# Building a minibinder against saxitoxin and tetrodotoxin-binding protein 2

Target, saxitoxin and tetrodotoxin-binding protein 2 from Protacanthopterygii (possibly one domain of it): MTDQYIFPQIFGKWIFIEGFSNHEMFNAVLRKTNSSWIEILPTSHTETVLLNQGNLIDGKCLDSSANMTFSKNILQISQNNMTATGHFLLSCPDCLVMDFNSTMDEVHIRSLYIFGKSRTLPEAELKQFQKQAECLQYPQPAQYSYDGVTGHYQP

Starting minibinder, 66 residues in three helices: MPIKTVKELEKEYGEKIDKAPVEDVKKLFIEFVEAMKERKRRTGGEVGDSDDLLAFLLRHFLFLLQ

Predicted complex (target, then binder):
Amino acid sequence: MTDQYIFPQIFGKWIFIEGFSNHEMFNAVLRKTNSSWIEILPTSHTETVLLNQGNLIDGKCLDSSANMTFSKNILQISQNNMTATGHFLLSCPDCLVMDFNSTMDEVHIRSLYIFGKSRTLPEAELKQFQKQAECLQYPQPAQYSYDGVTGHYQP
Amino acid sequence: MPIKTVKELEKEYGEKIDKAPVEDVKKLFIEFVEAMKERKRRTGGEVGDSDDLLAFLLRHFLFLLQ
């Protein structure tokens, strides 16, 4: 019952607070990012959500939408030379951690992002997230850290 | 004509992205994919569908760029 396909607590709008990646090109994009929000909405398919996102990158607003299919907060894809595993975790009532590990050919991408319902997280939760990133050996420091004030596009 | 490692290409293109306006970022991802295909040809590997690797990169969370 509590471990159904998608926890309703992940639905709604989330503000991107801090992000780590192992990949040089993704870190370059993270460094350009001023602010970001996502919106996770249910669809008619119980295993599928609609992910809307608005990014402010180098002062430009870039919006996108995509469907995501997963089971029990776990995205897992295996096909030919590609694998992907993603985990969504509510580390606190208003804290969403996304942990992705994707591989295709010789390209390996790991990313660890935290989102909040507010422009800031409780200090203890952010510190805990940062310790997780250190234990997982992500390059330090985080290449995206939200300043708490830069405006967001609101749909 | 030395063959670059995957890590060297990733670093090279990361530096290019740092210096580029956001409008050119997708183009740089496309160029990286082409460089990866050329590297694979030179090392004797089979080159898969290039759309798959590009789609993989552009679908990684928070990088659905135009």
């Amino acid at each position: 019952m509590t471990d159904q396909y998608i926890f309703p607590q992940i639905f709604g709008k989330w503000i991107f607070i801090e992000g780590f990646s192992n990949h040089e090109m993704f870190n370059a994009v993270l460094r350009k990012t001023n602010s970001s929000w996502i919106e996770i909405l249910p669809t008619s398919h119980t295993e599928t959500v609609l992910l809307n996102q608005g990014n402010l990158i180098d002062g430009k607003c870039l919006d996108s939408s995509a469907n995501m299919t997963f089971s029990k907060n776990i995205l897992q894809i295996s096909q030919n030379n590609m694998t992907a595993t993603g985990h969504f975790l509510l580390s606190c009532p208003d804290c969403l951690v996304m942990d992705f590990n994707s591989t295709m050919d010789e390209v390996h991408i790991r990313s660890l992002y935290i989102f909040g319902k507010s422009r800031t997280l409780p200090e203890a939760e952010l510190k805990q997230f940062q310790k997780q990133a250190e234990c997982l050996q992500y390059p330090q420091p985080a290449q995206y850290s939200y300043d708490g004030v830069t405006g967001h596009y609101q749909p | 004509m030395p063959i670059k490692t995957v890590k060297e290409l990733e670093k090279e293109y990361g530096e290019k992205i740092d210096k580029a306006p956001v409008e050119d970022v997708k183009k740089l991802f496309i160029e990286f994919v082409e460089a990866m295909k050329e590297r694979k040809r030179r090392t004797g590997g089979e080159v898969g569908d290039s759309d798959d690797l590009l789609a993989f990169l552009l679908r990684h969370f928070l990088f659905l760029l135009q």

The target site combines a helix running from E24 to K32 with a broad sheet surface. The sheet offers greasy side chains such as L51, M82, M98, F100 and M104. Charged residues lie around them: K60 beside D58, and the acidic pair D105 and E106.

Every structure here is modelled, and each change in binding comes from a computer's scoring of those predicted interfaces, not from a laboratory measurement. Each variant starts from the current lead and replaces it only if predicted to bind better; otherwise all its substitutions are dropped.

## The M25 helix and the aromatic pocket

The first variant changed G to A at position 14, I to F at position 17 and F to M at position 32. In the starting binder, G14 on helix 1 only grazed target residues E24, M25 and A28. I17, on the same helix, packed against M25, A28 and K32, while its backbone hydrogen-bonded to K32. F32 on helix 2 covered M25. Predicted binding was sharply reduced, and the model found no reliable placement for the binder. With three substitutions together, the cause can't be assigned.

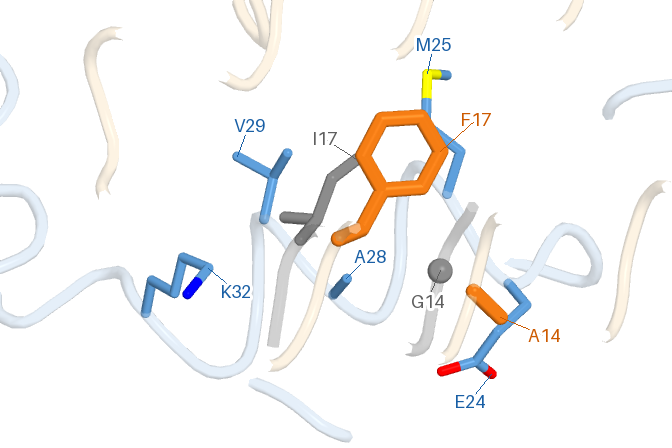
Close-up of I to F at position 17 and G to A at position 14, with old side chains gray, new ones orange, and target residues including M25, A28 and K32 blue. Throughout, dashed lines are the polar contacts of just the one model drawn; the text counts only contacts that most of the models share.

The next variant put A for P at position 21, E for F at position 32 and Y for F at position 61. P21, in the loop after helix 1, lightly touched D58. F32 again covered M25, and F61 on helix 3 filled a pocket of L51, M98, F100 and Y113. This variant ranked far lower, again without a dependable pose. One plausible contributor is the negative charge of E32, poorly suited to greasy M25.

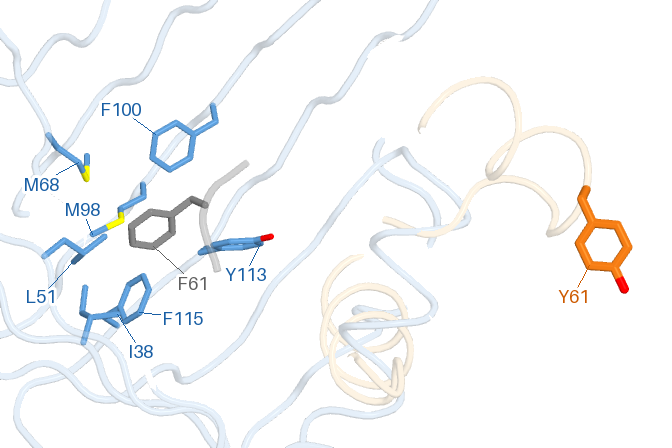
Close-up of F to Y at position 61, laid onto the earlier design's pose beside L51, M98, F100 and Y113.

Four substitutions followed: Y to W at position 13, F to L at position 32, L to I at position 57 and Q to S at position 66. Y13 and F32 both touched M25, L57 on helix 3 touched F26, and Q66 at the chain's end brushed L62 and D63. The combination was predicted to be strongly harmful. Yet W13, L32 and I57 kept their partners, and S66 packed against D63 and S64. V25 lost K32 and F56 lost V107, but these small losses don't explain so large a drop.

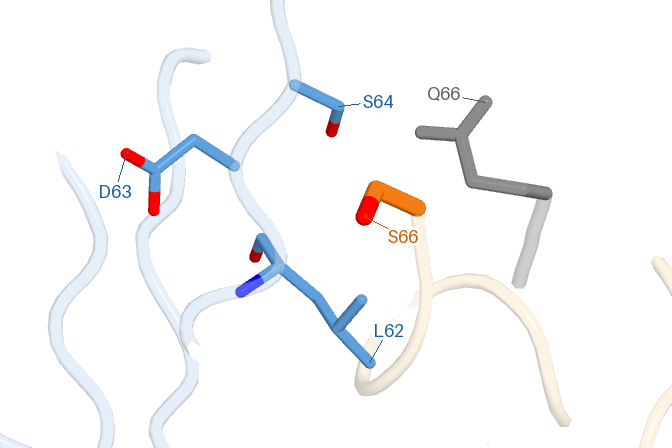
Close-up of Q to S at position 66, with the old binder laid onto the new pose beside L62, D63 and S64.

Another variant took E to I at position 10, A to W at position 20 and F to V at position 56. E10 on helix 1 hydrogen-bonded to H23. A20 sat in the loop, its backbone bonded to K32. F56 on helix 3 spread over M82, S102, T103, M104, V107 and I109. Predicted binding fell steeply and no trustworthy pose emerged. Isoleucine's side chain can't hydrogen-bond to H23, which may be part of the problem.

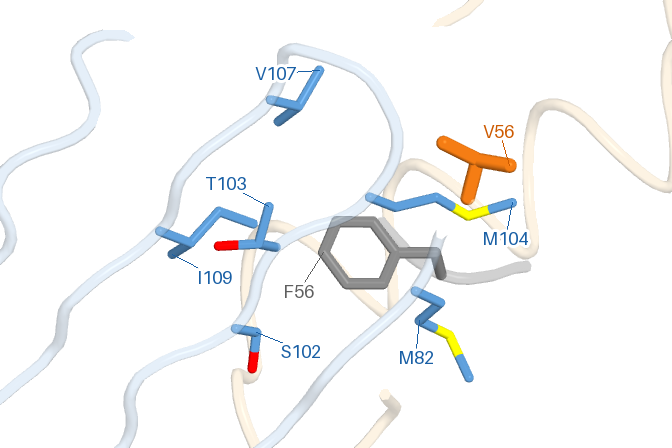
Close-up of F to V at position 56, laid onto the earlier design's pose beside M82, S102, M104 and I109.

## Helix 3 along the sheet

This variant substituted F for L at position 53, Q for H at position 60 and H for L at position 62, all on helix 3. L53 packed on M104. H60 lay on F26 and I109 and hydrogen-bonded to S111, while L62 skimmed Q53 and Y113. Predicted binding was essentially unchanged, so the lead stayed. F53 kept M104 and added V107. Q60 exchanged its S111 bond for one to S102, and the backbone at H62 bonded to Q53. Glutamine, like histidine, is polar, which may explain why hydrogen bonding survived at position 60.

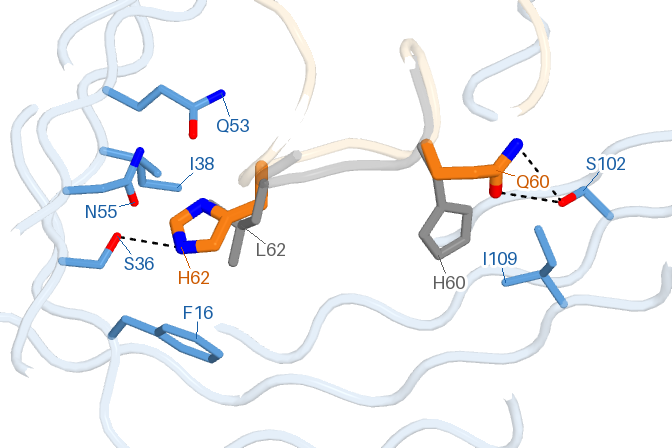
Close-up of L to H at position 62 and H to Q at position 60, near Q53, N55, S102 and I109.

Next came R to Y at position 39, L to G at position 53, F to I at position 56 and L to D at position 57. R39 on helix 2 formed a salt bridge with E106. L53 held M104, F56 covered its wide patch around M82 and M104, and L57 touched F26. The variant ranked lower, though not among the steepest falls. The binder shifted on the target, and I56 lost steady contact altogether. Y39 still hydrogen-bonded to E106, but tyrosine is normally uncharged, so the loss of the salt bridge probably didn't help.

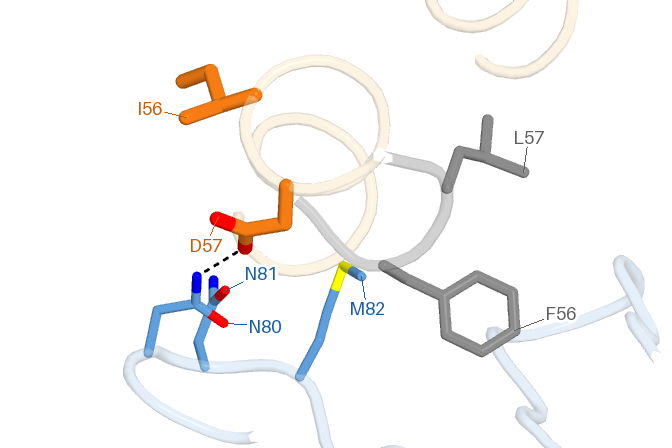
Close-up of F to I at position 56 and L to D at position 57, with the old binder laid onto the new pose near N80, N81 and M82.

A further set combined I to F at position 17, L to R at position 53, L to I at position 57 and L to Y at position 65. I17 held M25, A28 and K32, L53 held M104, and L57 held F26. L65, late in helix 3, barely met I57 and L62. This set was predicted to impair binding severely. F17 gave up A28 for V29 while keeping its backbone bond to K32. R53 moved to M82, I57 and Y65 found no lasting partner, and the binder shifted. F56 also lost T103 and M104, which may have contributed.

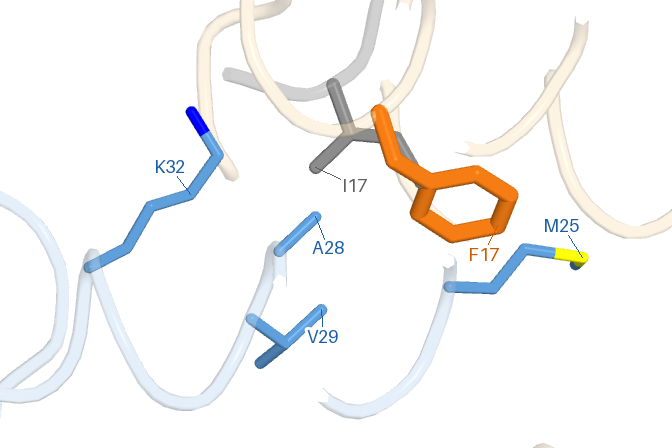
Close-up of I to F at position 17 beside M25, A28, V29 and K32.

The next variant used I for V at position 22, Q for H at position 60, M for L at position 62 and P for F at position 63. V22 on helix 2 packed against I57, D58 and K60. H60 touched F26, I109 and S111, L62 grazed Q53 and Y113, and F63 rested on L30. The result was level with the lead, which wasn't replaced. I22 kept its contacts and added L62. Q60 turned to S102, M62 reached I38, and P63 met V29, N55 and I57. Valine and isoleucine are both compact and greasy, a likely reason position 22 adapted easily.

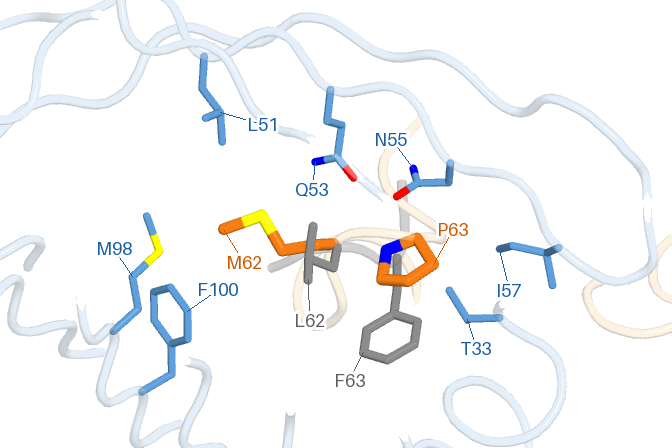
Close-up of L to M at position 62 and F to P at position 63, near Q53, N55, I57 and F100.

## The first turn and its neighbors

Here G became D at position 14, P became L at position 21 and V became L at position 25. G14 grazed E24, M25 and A28, P21 touched D58 lightly, and V25 on helix 2 packed on K32. The substitutions together were predicted to be very harmful, leaving no convincing pose. Glycine has no side chain, so any replacement at position 14 adds bulk close to the target helix; that may be one difficulty.

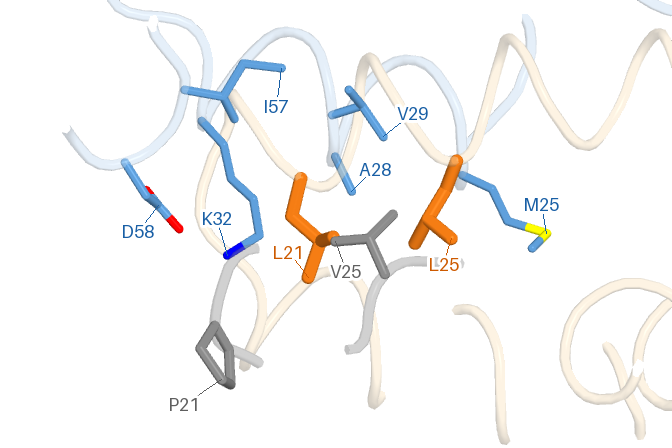
Close-up of V to L at position 25 and P to L at position 21, laid onto the earlier design's pose near K32, I57 and D58.

Another combination was G to I at position 14, K to H at position 40 and H to S at position 60. G14 had its light contacts with the target helix, K40 on helix 2 formed a salt bridge with D105, and H60 touched F26, I109 and S111. It ranked far below the lead, with the binder's position unresolved. Histidine usually carries less positive charge than lysine, so H40 may have been a weaker match for D105.

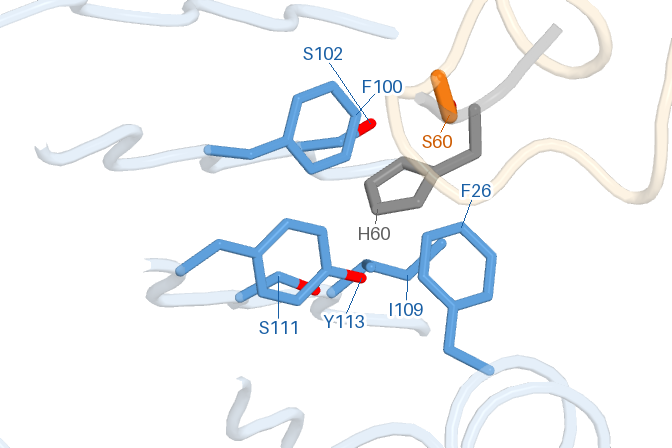
Close-up of H to S at position 60 beside F26, S102, I109 and S111.

The next variant brought I to M at position 17, F to N at position 29, D to N at position 52 and L to M at position 62. I17 packed on M25, A28 and K32. F29 on helix 2 nestled against M25, F26 and V29, D52 at helix 3 touched M104, and L62 grazed Q53 and Y113. Predicted binding was plainly reduced. The pose moved: M17 kept M25 and its backbone bond to K32, N29 scarcely reached M25, and N52 lost the target. M62 turned to F26 and V29. Asparagine is small and polar, probably a poor replacement for phenylalanine among greasy neighbors.

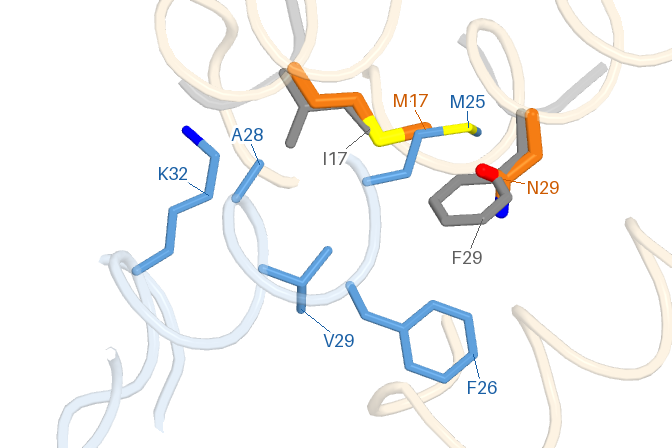
Close-up of I to M at position 17 and F to N at position 29, near M25, F26, V29 and K32.

Four more substitutions were then joined: I to L at position 17, P to A at position 21, F to L at position 61 and L to A at position 62. I17 was anchored at M25, A28 and K32, and P21 lay near D58. F61 filled the pocket around F100, with L62 lightly touching Q53 and Y113. The outcome was a large predicted loss and no settled pose. Nothing here separates the four effects.

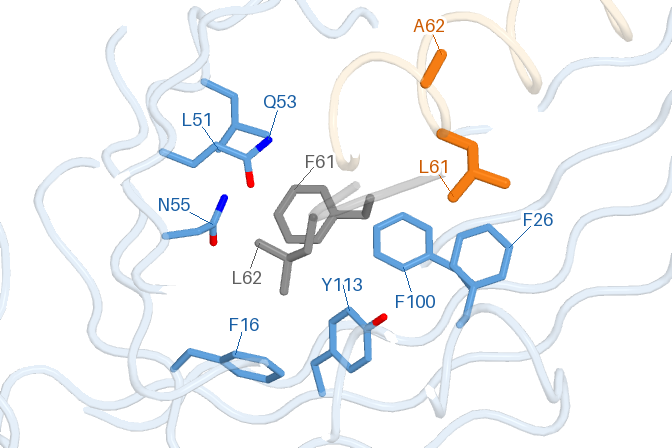
Close-up of F to L at position 61 and L to A at position 62, laid onto the earlier design's pose near L51, Q53, F100 and Y113.

## The K60 corner and the M82 surface

This variant placed L for V at position 22, D for E at position 23 and V for F at position 56. V22 touched I57, D58 and K60; E23, also on helix 2, formed a salt bridge with K60; F56 covered the M82 to I109 patch. Predicted binding held steady, and the lead remained. L22 lost D58 but gained L62. V56 kept only M82 and M104, while L53 picked up V107. D23 kept the salt bridge, as its matching negative charge would suggest.

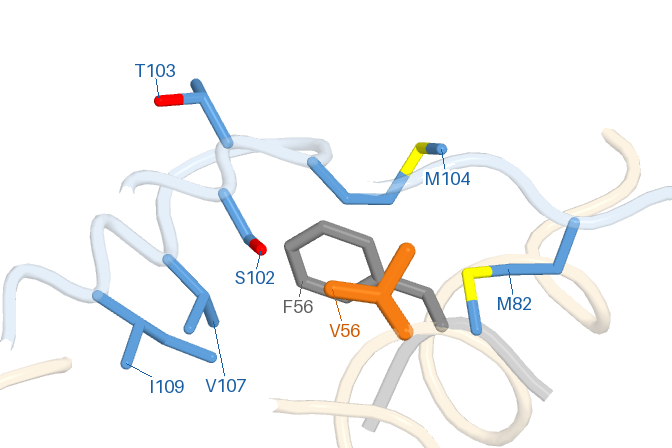
Close-up of F to V at position 56 beside M82, S102, M104 and I109.

Next, T replaced E at position 10, R replaced G at position 14, H replaced R at position 39 and W replaced F at position 63. E10 bonded to H23, G14 brushed the target helix, R39 paired with E106, and F63 packed on L30. The variant was predicted to bind much worse, and its pose couldn't be trusted. H39 probably offered E106 less positive charge than arginine did, but the other three substitutions leave that unproven.

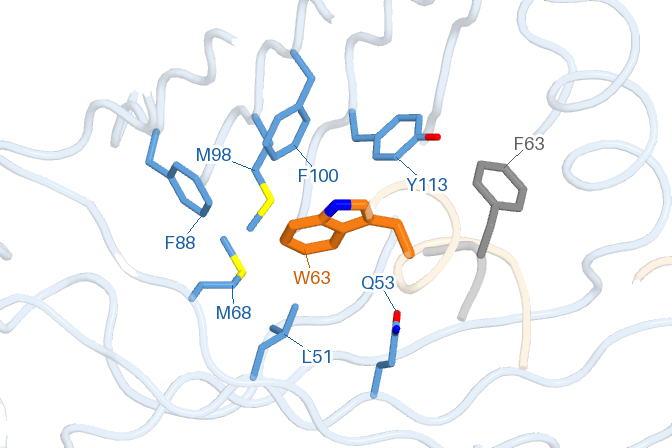
Close-up of F to W at position 63, laid onto the earlier design's pose near L51, M98, F100 and Y113.

The following variant carried D to R at position 52, R to V at position 59, F to A at position 61 and Q to N at position 66. D52 packed on M104, R59 on helix 3 had no steady target partner, F61 filled the F100 pocket, and Q66 grazed L62 and D63. Predicted binding improved, and all four substitutions were carried forward in a new lead. R52 packed on M82, V59 met M82 and A84, and A61 settled on F26. N66 packed on L62 and its side chain bonded to D63's backbone. Greasy V59 plausibly suits M82 and A84 better than a charged arginine would, but the gain belongs to the set.

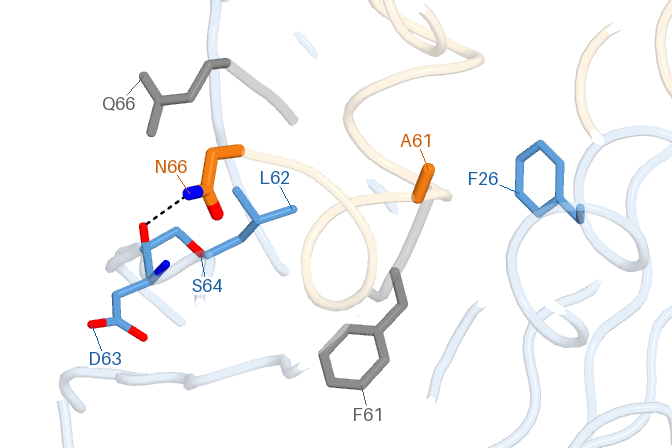
Close-up of F to A at position 61 and Q to N at position 66, with the old binder laid onto the new pose near F26, L62 and D63.

From this lead, E became D at position 10, L became D at position 53, A became E at position 55 and L became M at position 64. E10 still bonded to H23. L53 packed on M104, D105 and V107, A55 touched M82, and L64 lay on V29 and L30. The variant ranked far lower. D10 kept H23 and even gained bonds to the backbone of E24 and M25. E55 stayed on M82, M64 lost L30, and D53 kept only M104. Placing another acid at position 53, close to D105, may have been costly.

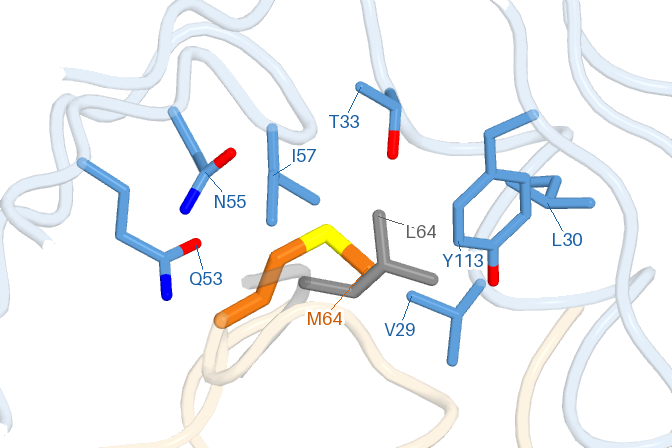
Close-up of L to M at position 64 near V29, L30, N55 and Y113.

## The S102 to M104 strand and the Q53 edge

The next variant had S for E at position 10, M for F at position 56 and G for L at position 62. E10 touched and bonded to H23, and F56 covered M82, S102, T103, M104 and I109. L62 packed on A66 and I77 as its backbone bonded to Q53. Predicted binding was reduced. S10 retained the H23 bond, but M56 kept only S102 and M104. The backbone bond at position 62 survived, but glycine has no side chain to pack on A66 and I77, a likely weakness.

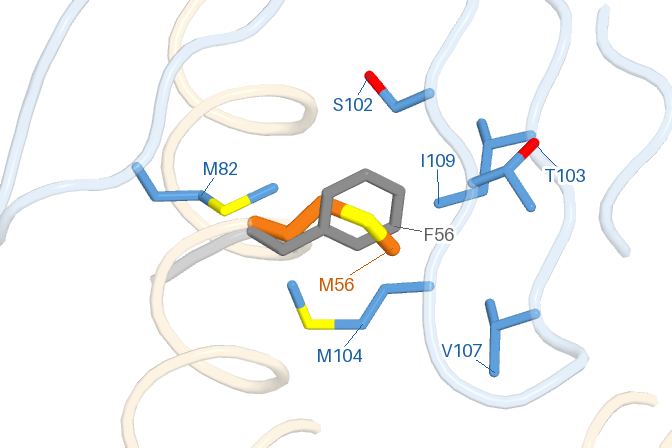
Close-up of F to M at position 56 beside M82, S102, M104 and I109.

Another variant tried A for L at position 53, Y for L at position 62 and F for N at position 66. L53 held M104, D105 and V107, L62 held A66, I77 and Q53, and N66 held L62 and D63. The model predicted weaker binding than the lead's. A53 barely reached M82, Y62 lost steady contact, and F66 bonded to S64 only through its backbone. Alanine is probably too small to replace leucine's contacts at position 53.

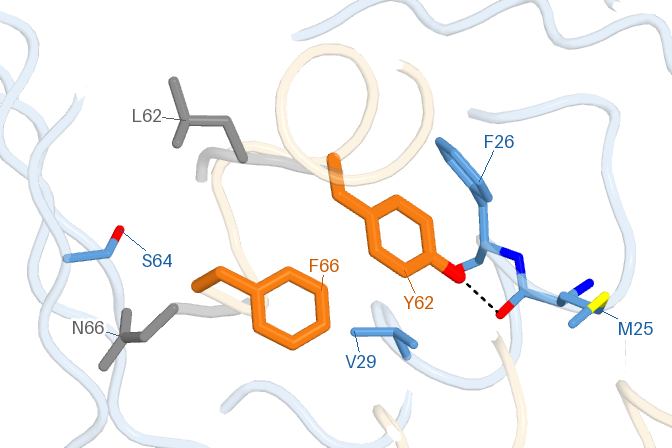
Close-up of L to Y at position 62 and N to F at position 66, with the old binder laid onto the new pose near F26, V29 and S64.

A further variant joined G to L at position 48, F to W at position 56 and L to H at position 62. G48, in the loop before helix 3, had no steady target contact. F56 covered M82, S102, T103, M104 and I109, while L62 packed on A66 and I77 and used its backbone to bond to Q53. This variant ranked higher and became the lead with all three substitutions. L48 packed on D105. W56 added V107 and a hydrogen bond to S102, and H62 bonded through its side chain to Q53 and Q79. Elsewhere, R52 paired with D105 and K40 with E106. Tryptophan's larger aromatic surface, with a polar group, plausibly suits this mixed patch, though the three effects can't be separated.

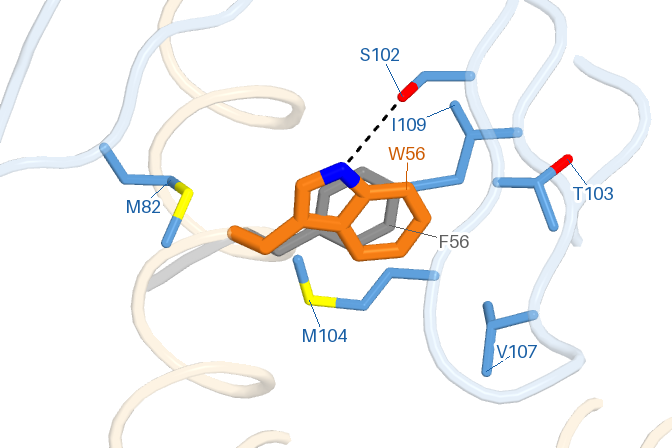
Close-up of F to W at position 56 beside M82, S102, M104, V107 and I109.

## The complete interface

That lead is the overall best, predicted to bind far better than the starting design. It carries L48, R52, W56, V59, A61, H62 and N66.

Final minibinder: MPIKTVKELEKEYGEKIDKAPVEDVKKLFIEFVEAMKERKRRTGGEVLDSDRLLAWLLVHAHFLLN

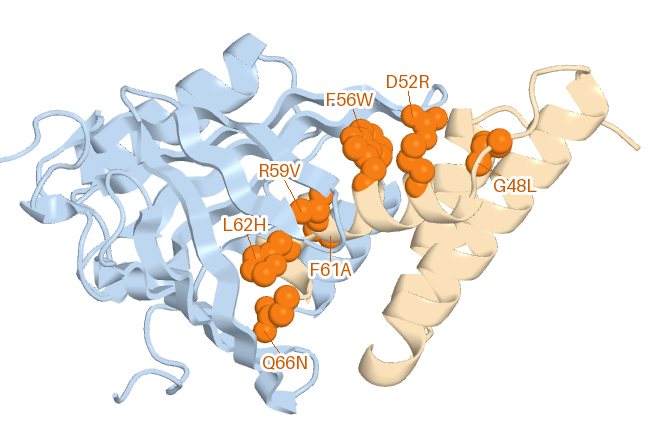
The whole final complex, with the target pale blue, the binder pale orange, and the side chains that differ from the start shown as orange spheres.

## What this target wants from a binder

The predictions favor a greasy helix 3 with polar contacts at its edges. Position 56 is central: a broad aromatic side chain covers the target's M82, M104 and I109, and tryptophan also bonds to S102. Valine there was tolerated in one combination, so an aromatic looks favorable but not essential. Position 59 suits a small greasy residue against M82 and A84. Position 53 seems to want a sizeable greasy one, since glycine, alanine, arginine and aspartate all appeared in weaker variants. F63 fills the L51, M98 and F100 pocket in the final model, where A61 rests on F26.

Charge should complement the target. Positive residues at 39, 40 and 52 face D105 and E106, and an acid at 23 pairs with K60. At position 62, histidine can reach Q53 and Q79, while glycine, alanine and tyrosine came only in losing sets.

On the M25 side, the predictions favor keeping E10, G14, I17 and F32, because every set that altered them ranked lower. Those substitutions always came in company, so this is a reason for caution, not proof that each residue is indispensable. Above all, avoid extra acids near D105 and E106, and avoid trading broad greasy contacts for small or polar side chains.